# Mutating a minibinder against a Pseudomonas viridiflava kinase

The target is a serine/threonine-protein kinase from Pseudomonas viridiflava.

Target sequence: RLLGGGGMGVVYQARDLLHELMGEPDPCIAIKVLNDDLATARDADALLYTEFALTRHLHHPHIVRSFAFAVDDECSRAFMTLELMRGVRLDRVLNENPGGLPWAQAREIATALLGALTYVHQKGVLHGDVKPENIMLTERGLRLFDFGLGQPVDGVLTGLPQLNRQHLQPWTPRYAAPEVRDGGPLTTQADVYAVARVLYEMAAGRKALTDVS

Starting binder sequence: MKDFSEEALKALSAFFKRSMESGDEEDKELAILALVYFLKAYKGNKEVYEKLKEIAEENFSEEFIEEVEKRLKQ

Structure prediction before any mutation:
């Protein structure tokens, strides 16, 4: 069952039959595969594997859990399995609140997001695409997801595939740091810049910021 | 210059101001957490670091700044 599409990935809802047989209260999981326009490239499998490799070490209440990575033997397509998130994306909430969020809500989201990013950076991971579209508000709390543009901090993780990112626009203009838009490397400061933009939109609304130049 | 725009600094100042308006201890803690997070991230970029400190000094008490400095040393 298709749950959504975006950037480079498509997510399906599925049932984990083992979890269901063991009596798990919520046996459903999400399965992520890359978009059809990327499905035939060797880089597509490397991108998905990199996302899995970055996230398999992250265990935090505000970061999506990833479970497994595999290649389908019959179609040679890579997929990963991850926590099924039931909720609403922050971008939809911001669009419905053009003057900003009620402060109690903004405070809760900001606290969770800062904690999650502090943890991610402490683990030597860069998210690379922090934005409201990658933040899910669930009944169990906030989830930061879609590490598809993520990278390790230099020298922290090894064995990851090399990716040519120069022909991609791996960033979202509204949230991308100026140096990244100018072709510079992804850094922790780029994630921090994106967080600042999200915090501002929650506090003051999307109408208060000018368009990203 | 290109690492952190003046618009982003203004955005952070607006967020800090809202977090302090209630006088709530949870809001004060959020402001401290946020400021520590940004200062740690820009520790190696003196220009941005000093601008962040200036924003903090313009919006917060001396006691608040002392607490932020304590947490930066942790």
């Amino acid at each position: 069952r298709l749950l959504g599409g975006g950037g480079m990935g498509v997510v399906y809802q599925a049932r984990d039959l083992l979890h269901e047989l063991m009596g798990e209260p919520d046996p459903c999981i999400a399965i992520k595969v890359l978009n059809d326009d990327l499905a035939t490239a060797r880089d597509a499998d490397a991108l998905l594997y990199t996302e899995f490799a970055l996230t398999r070490h992250l265990h935090h209440p505000h970061i999506v859990r990833s479970f497994a990575f595999a290649v389908d033997d019959e179609c040679s397509r890579a997929f990963m399995t991850l926590e099924l998130m039931r909720g609403v994306r922050l971008d939809r909430v911001l669009n419905e609140n053009p003057g900003g969020l009620p402060w109690a809500q903004a405070r809760e989201i900001a606290t969770a997001l800062l904690g999650a990013l502090t943890y991610v950076h402490q683990k030597g991971v860069l998210h690379g695409d922090v934005k409201p579209e990658n933040i899910m508000l669930t009944e169990r709390g906030l989830r930061l997801f879609d590490f598809g543009l993520g990278q390790p901090v230099d020298g922290v993780l090894t064995g990851l595939p090399q990716l040519n990112r120069q022909h991609l626009q791996p960033w979202t203009p509204r949230y991308a740091a100026p140096e990244v838009r100018d072709g510079g490397p992804l850094t922790t400061q780029a994630d921090v810049y994106a967080v600042a933009r999200v915090l501002y939109e929650m506090a003051a609304g999307r109408k208060a910021l000018t368009d990203v130049s | 210059m290109k690492d952190f725009s003046e618009e982003a600094l203004k955005a952070l100042s607006a967020f800090f101001k809202r977090s302090m308006e209630s006088g709530d201890e949870e809001d004060k803690e959020l402001a401290i957490l946020a400021l520590v997070y940004f200062l740690k991230a820009y520790k190696g970029n003196k220009e941005v670091y000093e601008k962040l400190k200036e924003i903090a000094e313009e919006n917060f008490s001396e006691e608040f700044i002392e607490e932020v400095e304590k947490r930066l040393k942790q």

All structures and mutation effects described here come from computation, not from experiment.

## The patches around target V192 and A203

What happens when the starting binder takes F38Q and Y42N together?

Result: Predicted affinity is lower, so the starting binder remains the working design. On the binder's helix 2, F38 rests against target V192, A196 and L199, while Y42 touches target Q189 and V192 and hydrogen-bonds to the Q189 backbone. The variant cannot be placed reliably, but two smaller, polar amides probably cover this largely nonpolar surface poorly.

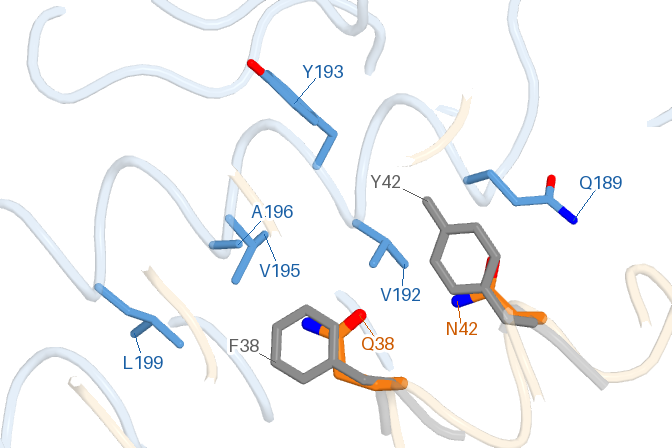
F38Q and Y42N near target Q189, V192, A196 and L199, with old side chains gray, new ones orange and target residues blue. In every panel, a dashed line is a polar contact in that particular model; the text counts only contacts that most of the models share.

How does R18W, in the binder's helix 1, fare?

Result: This variant is predicted to bind worse and is dropped. Binder R18 lies against target W103 and A203 and hydrogen-bonds to the A203 backbone. Where the tryptophan would sit is uncertain, though its rigid ring seems unlikely to copy arginine's long, flexible reach.

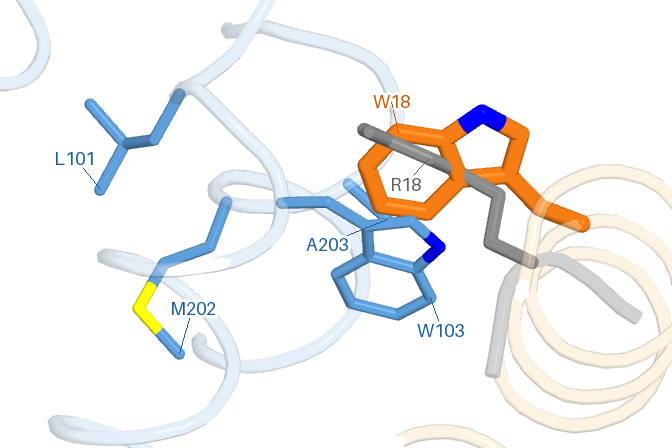
R18W beside target L101, W103, M202 and A203.

What does F38M do on its own?

Result: It lowers predicted affinity, and F38 stays. No dependable binding arrangement emerges for the variant. Methionine is nonpolar too, which suggests that target V192, A196 and L199 favor the broad, rigid shape of a phenyl ring as well as its greasiness.

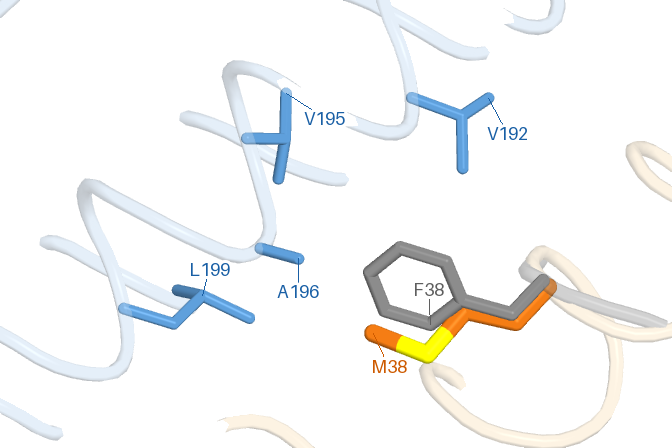
F38M laid onto the earlier design's pose, with target V192, V195, A196 and L199.

And what about R18V?

Result: The binder is predicted to bind worse, so it keeps R18. The new contacts are unclear. Valine is short and has no side-chain hydrogen-bond donor, so it presumably gives up both the bond to target A203 and some packing against target W103.

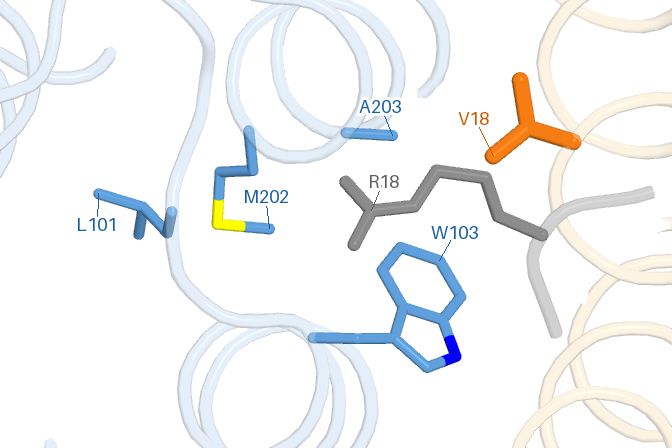
R18V with target L101, W103, M202 and A203.

## Around target W103 and R107

What follows from combining S19A in helix 1 with D27V in helix 2?

Result: Predicted affinity falls, and neither mutation is kept. Both original binder residues touch target W103, and D27 also hydrogen-bonds to it and forms a salt bridge with target R107. Valine can make neither polar link, a plausible cause, although the variant's placement is uncertain and S19A may contribute.

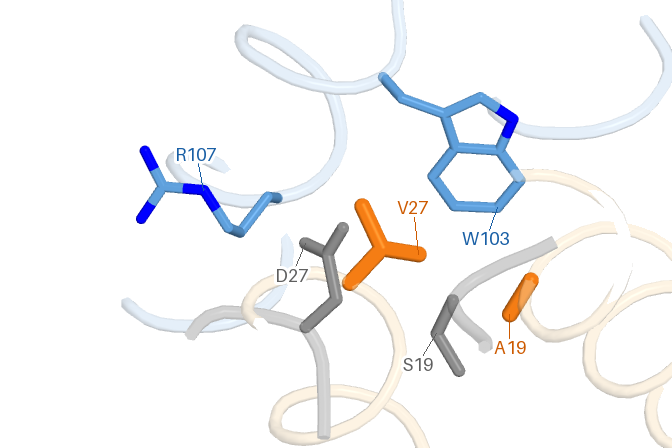
D27V and S19A next to target W103 and R107.

How does the binder respond to L30V in helix 2?

Result: It is predicted to bind better, and this variant becomes the working design. Binder L30 touches target W103, R107, A110 and T111, and valine keeps all but W103. Further along, binder Y37 gains contact with target H121 and V195, while binder L33 leaves target L114. The smaller nonpolar side chain may let the helix settle more favorably.

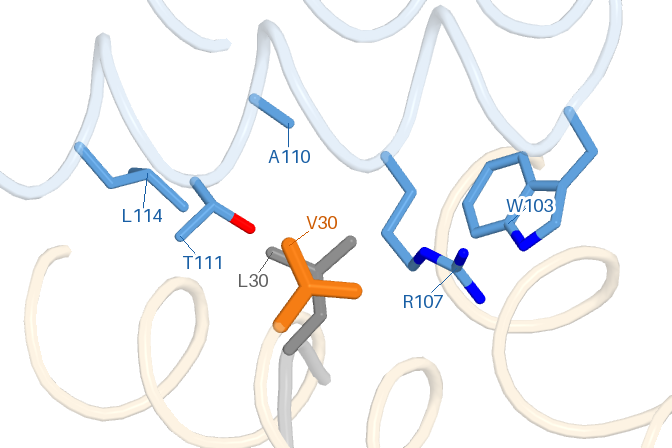
L30V among target W103, R107, A110, T111 and L114.

## Binder helix 1 and its surroundings

What is the effect of R18M together with Y42W?

Result: Predicted affinity is lower than for the working design, and the pair is set aside. Binder M18 still touches target A203 but loses the backbone hydrogen bond and the contact with target W103. Binder W42 meets target Q189 and V192, as tyrosine does. Gains elsewhere, including a salt bridge from binder E7 to target R197, do not make up the difference. Losing arginine would fit the earlier variants as an explanation, but Y42W cannot be excluded.

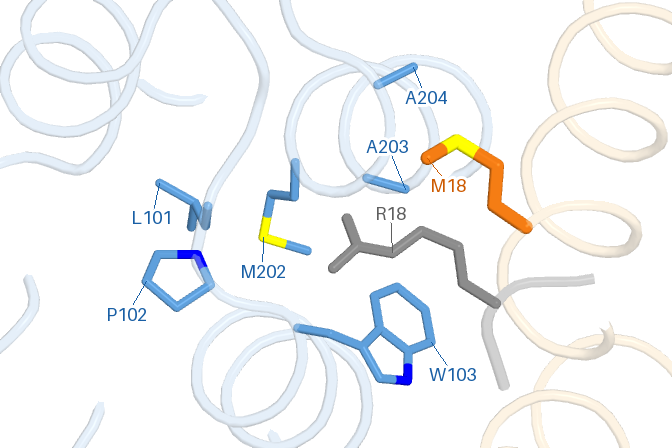
R18M with target residues including L101, W103 and A203.

What do K2G, near the binder's N-terminus, and F15Q, in helix 1, do together?

Result: The variant is predicted to bind far worse and is discarded. Binder K2 only grazes target P178, whereas binder F15 nestles among target W103, A110 and L199. A polar amide in that nonpolar site is the likelier cause, though the mutations are not tested apart and the variant has no trustworthy pose.

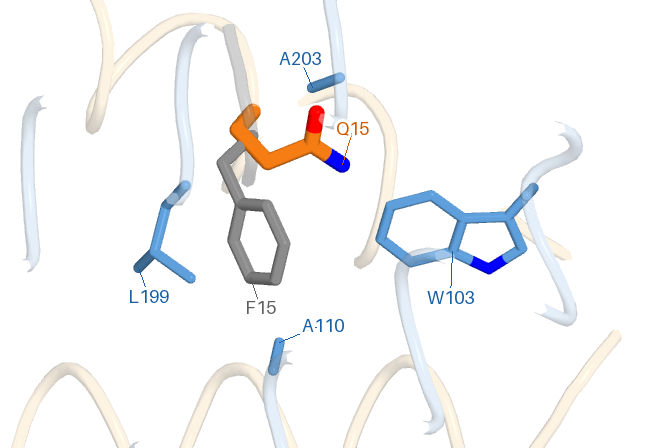
F15Q laid onto the earlier design's pose, with target W103, A110, L199 and A203.

How does A11D, in the loop before helix 1, turn out?

Result: Predicted affinity drops, so alanine stays. The aspartate preserves alanine's contact with target Y200 and adds a salt bridge to target R197. Binder A8 also gains target Y193, while binder M1 loses target P178. These contacts do not readily explain the drop; perhaps stripping water from the carboxylate costs more than the bridge returns.

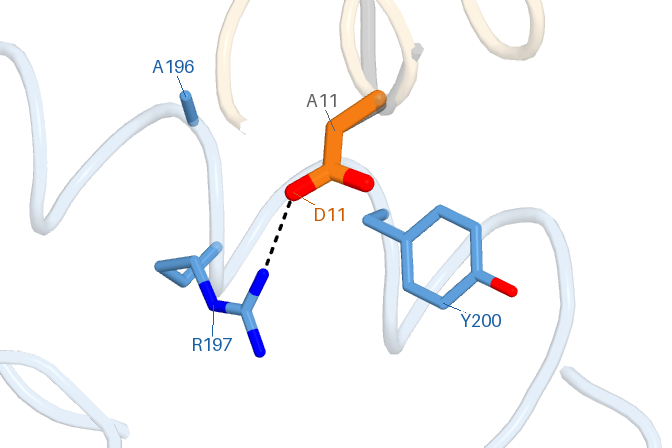
A11D near target A196, R197 and Y200.

What happens with F15Y plus D24E, in the loop between helices 1 and 2?

Result: Predicted affinity is far lower, and both mutations are left behind. The variant's contacts cannot be assigned with confidence. Glutamate retains the charge that pairs binder D24 with target R107, at a longer reach, while tyrosine adds a hydroxyl to the ring that fits against target W103, A110 and L199. That site may reject polar groups, as F15Q also suggests, but neither variant isolates position 15.

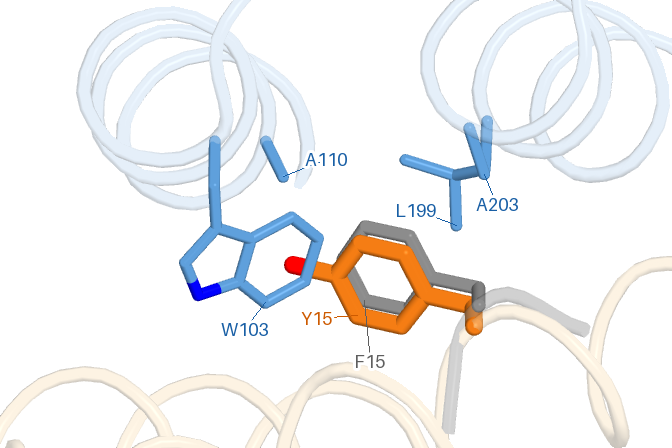
F15Y beside target W103, A110, L199 and A203.

What does the single mutation D27Q do?

Result: The binder is predicted to bind far worse, so D27 is retained. The aspartate joins a hydrogen bond to target W103 with a salt bridge to target R107. Glutamine is longer and neutral, and the variant finds no convincing pose. Together with the D27V variant, this suggests that a short, negatively charged side chain matters here.

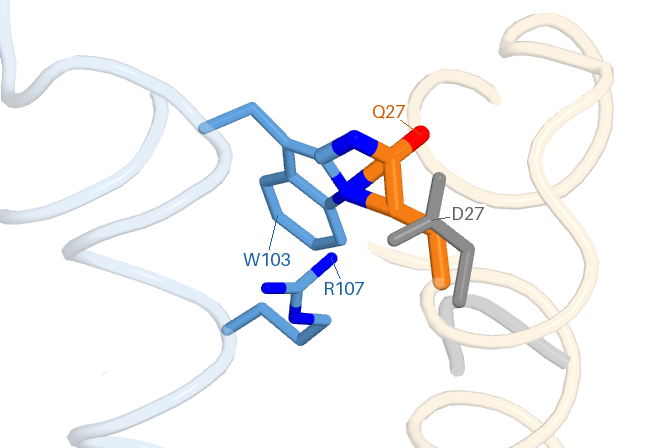
D27Q with target W103 and R107.

What about A11R?

Result: This variant is predicted to bind worse and is not kept. Binder R11 touches target Y200 and A196 but brings its positive charge close to target R197, which may repel it. Since aspartate also lowers predicted affinity, the position may simply suit a small, neutral residue.

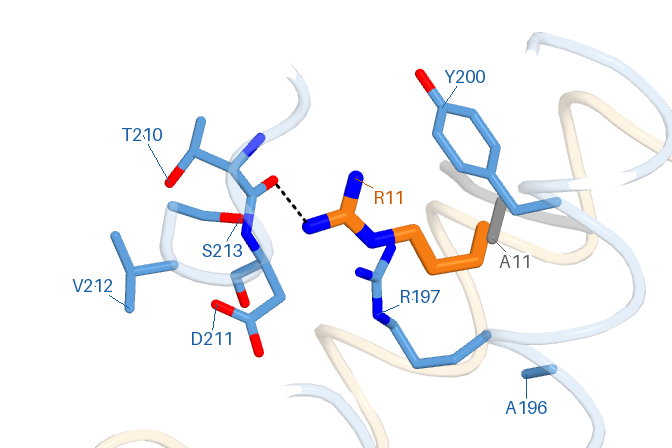
A11R with target residues including A196, R197 and Y200.

## Binder helix 2 and the N-terminal loop

How does Y42F compare with the working design?

Result: Predicted affinity is about the same, and tyrosine stays. Either ring lies against target Q189 and V192. Elsewhere, binder R18 gains a hydrogen bond to the target L101 backbone, and binder M1 loses target P178. The hydroxyl appears dispensable, consistent with Y42's original hydrogen bond already being absent from the working design.

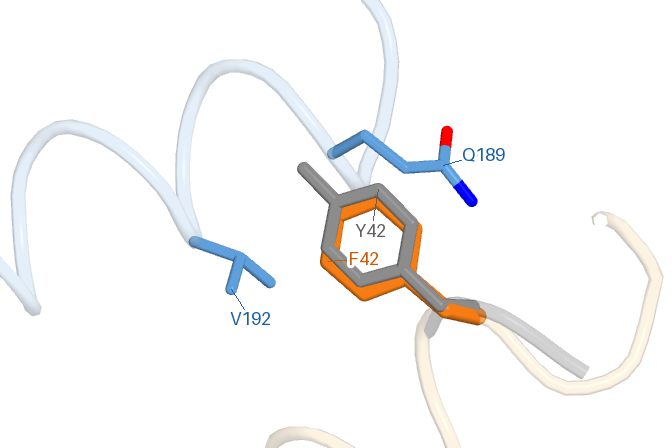
Y42F next to target Q189 and V192.

What comes of V30E and A41Y, both in helix 2?

Result: Predicted affinity falls steeply, and the working design is unchanged. Binder V30 sits against target R107, A110 and T111, while binder A41 touches target V192 and makes a backbone hydrogen bond to target Q189. The variant cannot be positioned reliably. Glutamate may bury a charge, tyrosine may crowd a close approach, or both.

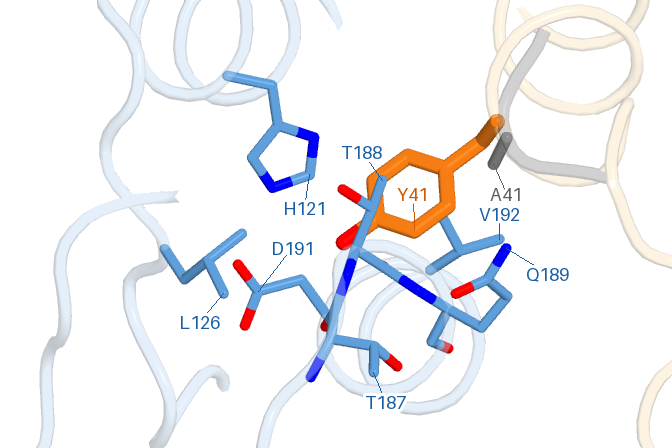
A41Y laid onto the earlier design's pose, near target H121, T188, Q189 and V192.

What does A41G do?

Result: Predicted affinity is higher, and A41G joins L30V in the working design. Glycine only brushes target T188, Q189 and V192, giving up alanine's packing and hydrogen bond. Binder F38 gains target V195, and binder F4 replaces M1 against target P178. The local contacts do not explain the gain, but removing the methyl group may let neighboring residues fit better.

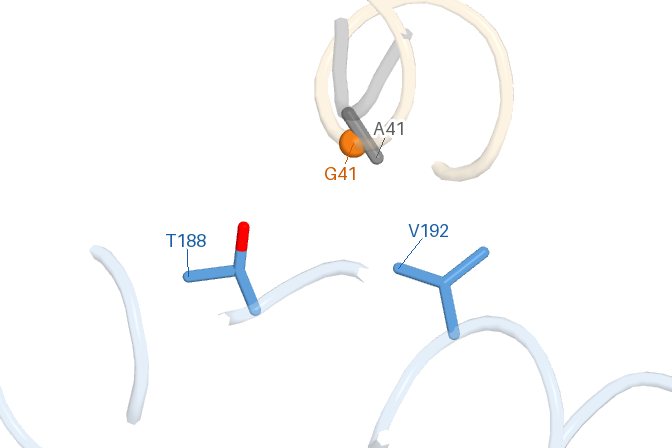
A41G beside target T188 and V192.

What is the effect of K10W and L12K, in the loop before helix 1?

Result: The variant is predicted to bind far better and becomes the working design. Binder K10 only skims target L209, and W10 has no consistent partner on the target. Binder L12 rests on target A196, whereas K12 merely grazes target Y200.

Farther away, the backbone of binder G41 gains a hydrogen bond to target T188, and binder N45 gains one to target Q189. Binder A11 and F38 lose target A196 and V195, respectively. The mutated residues' own contacts do not account for the gain, so the effect may be indirect, and neither mutation can be credited alone.

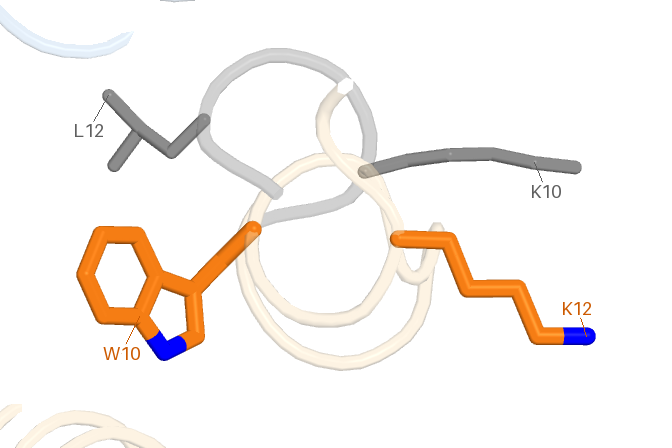
L12K and K10W, with the old binder laid onto the new pose and no target residue close enough to draw.

How does F38K fare?

Result: Predicted affinity is far lower, and F38 remains. Lysine keeps contact with target V192 but loses target A196 and L199. The binder also shifts, separating its F4, R18 and V30 from packing partners Y193, A203 and W103 on the target, respectively. A charged, flexible chain probably suits this nonpolar patch poorly, in line with the preference for phenylalanine over glutamine and methionine.

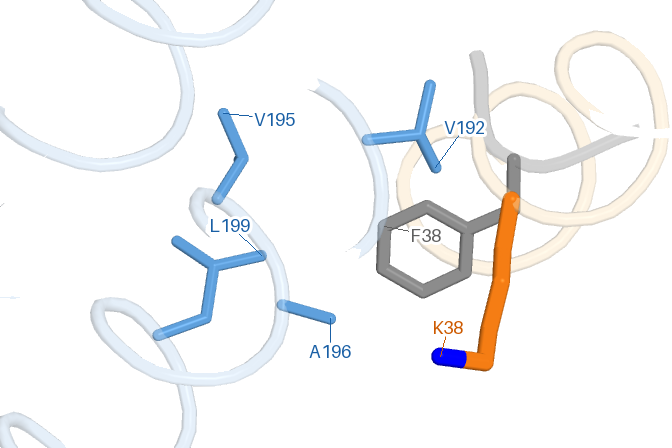
F38K with target V192, V195, A196 and L199.

What happens with V30D?

Result: The variant is predicted to bind far worse, so valine is kept. In the working design, binder V30 contacts target W103, R107, A110 and T111, but aspartate yields no reliable arrangement. Although target R107 is positive, this site seems to need nonpolar packing, which would also fit the V30E variant.

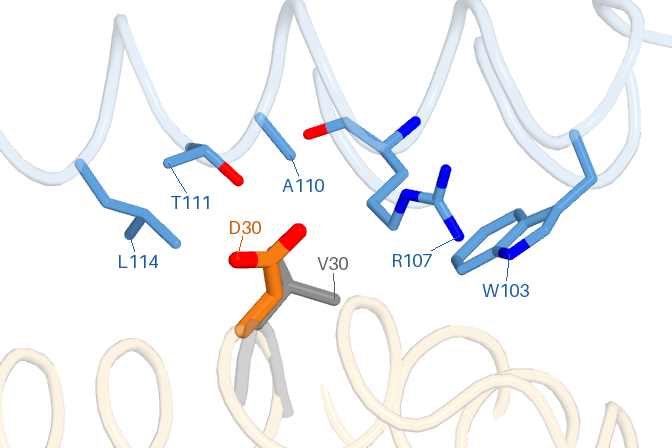
V30D laid onto the earlier design's pose, among target W103, R107, A110, T111 and L114.

## The whole interface

The best design overall carries K10W, L12K, L30V and A41G. It is predicted to bind far better than the starting binder, and its interface is modelled with confidence.

Final binder sequence: MKDFSEEALWAKSAFFKRSMESGDEEDKEVAILALVYFLKGYKGNKEVYEKLKEIAEENFSEEFIEEVEKRLKQ

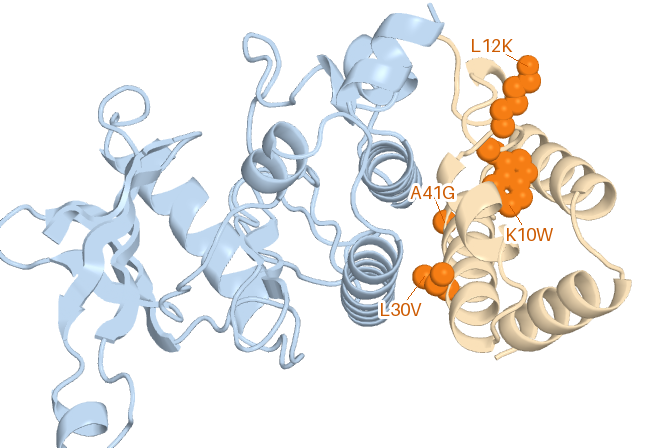
The final complex, with the target pale blue, the binder pale orange and side chains that differ from the start as orange spheres.

The predictions favor a nonpolar core on the binder: phenylalanine at 15 against target W103, A110 and L199, phenylalanine at 38 against target V192, A196 and L199, and a compact valine at 30. Binder Y37 also packs broadly, against target residues including L114, H121 and V195, though no variant tests it.

Around that core, they favor binder D27 for its links to target W103 and R107, and binder R18 for its hydrogen bonds to the target backbone at L101 and A203. Binder position 41 does best with glycine, and 42 accepts tyrosine or phenylalanine. Binder W10 and K12 are favored as a pair, despite little direct contact.

The changes to avoid, by these predictions, are polar or charged side chains at binder positions 30 and 38 and probably 15, a flexible substitute for F38, a charge of either sign at 11, and the loss of R18 or D27.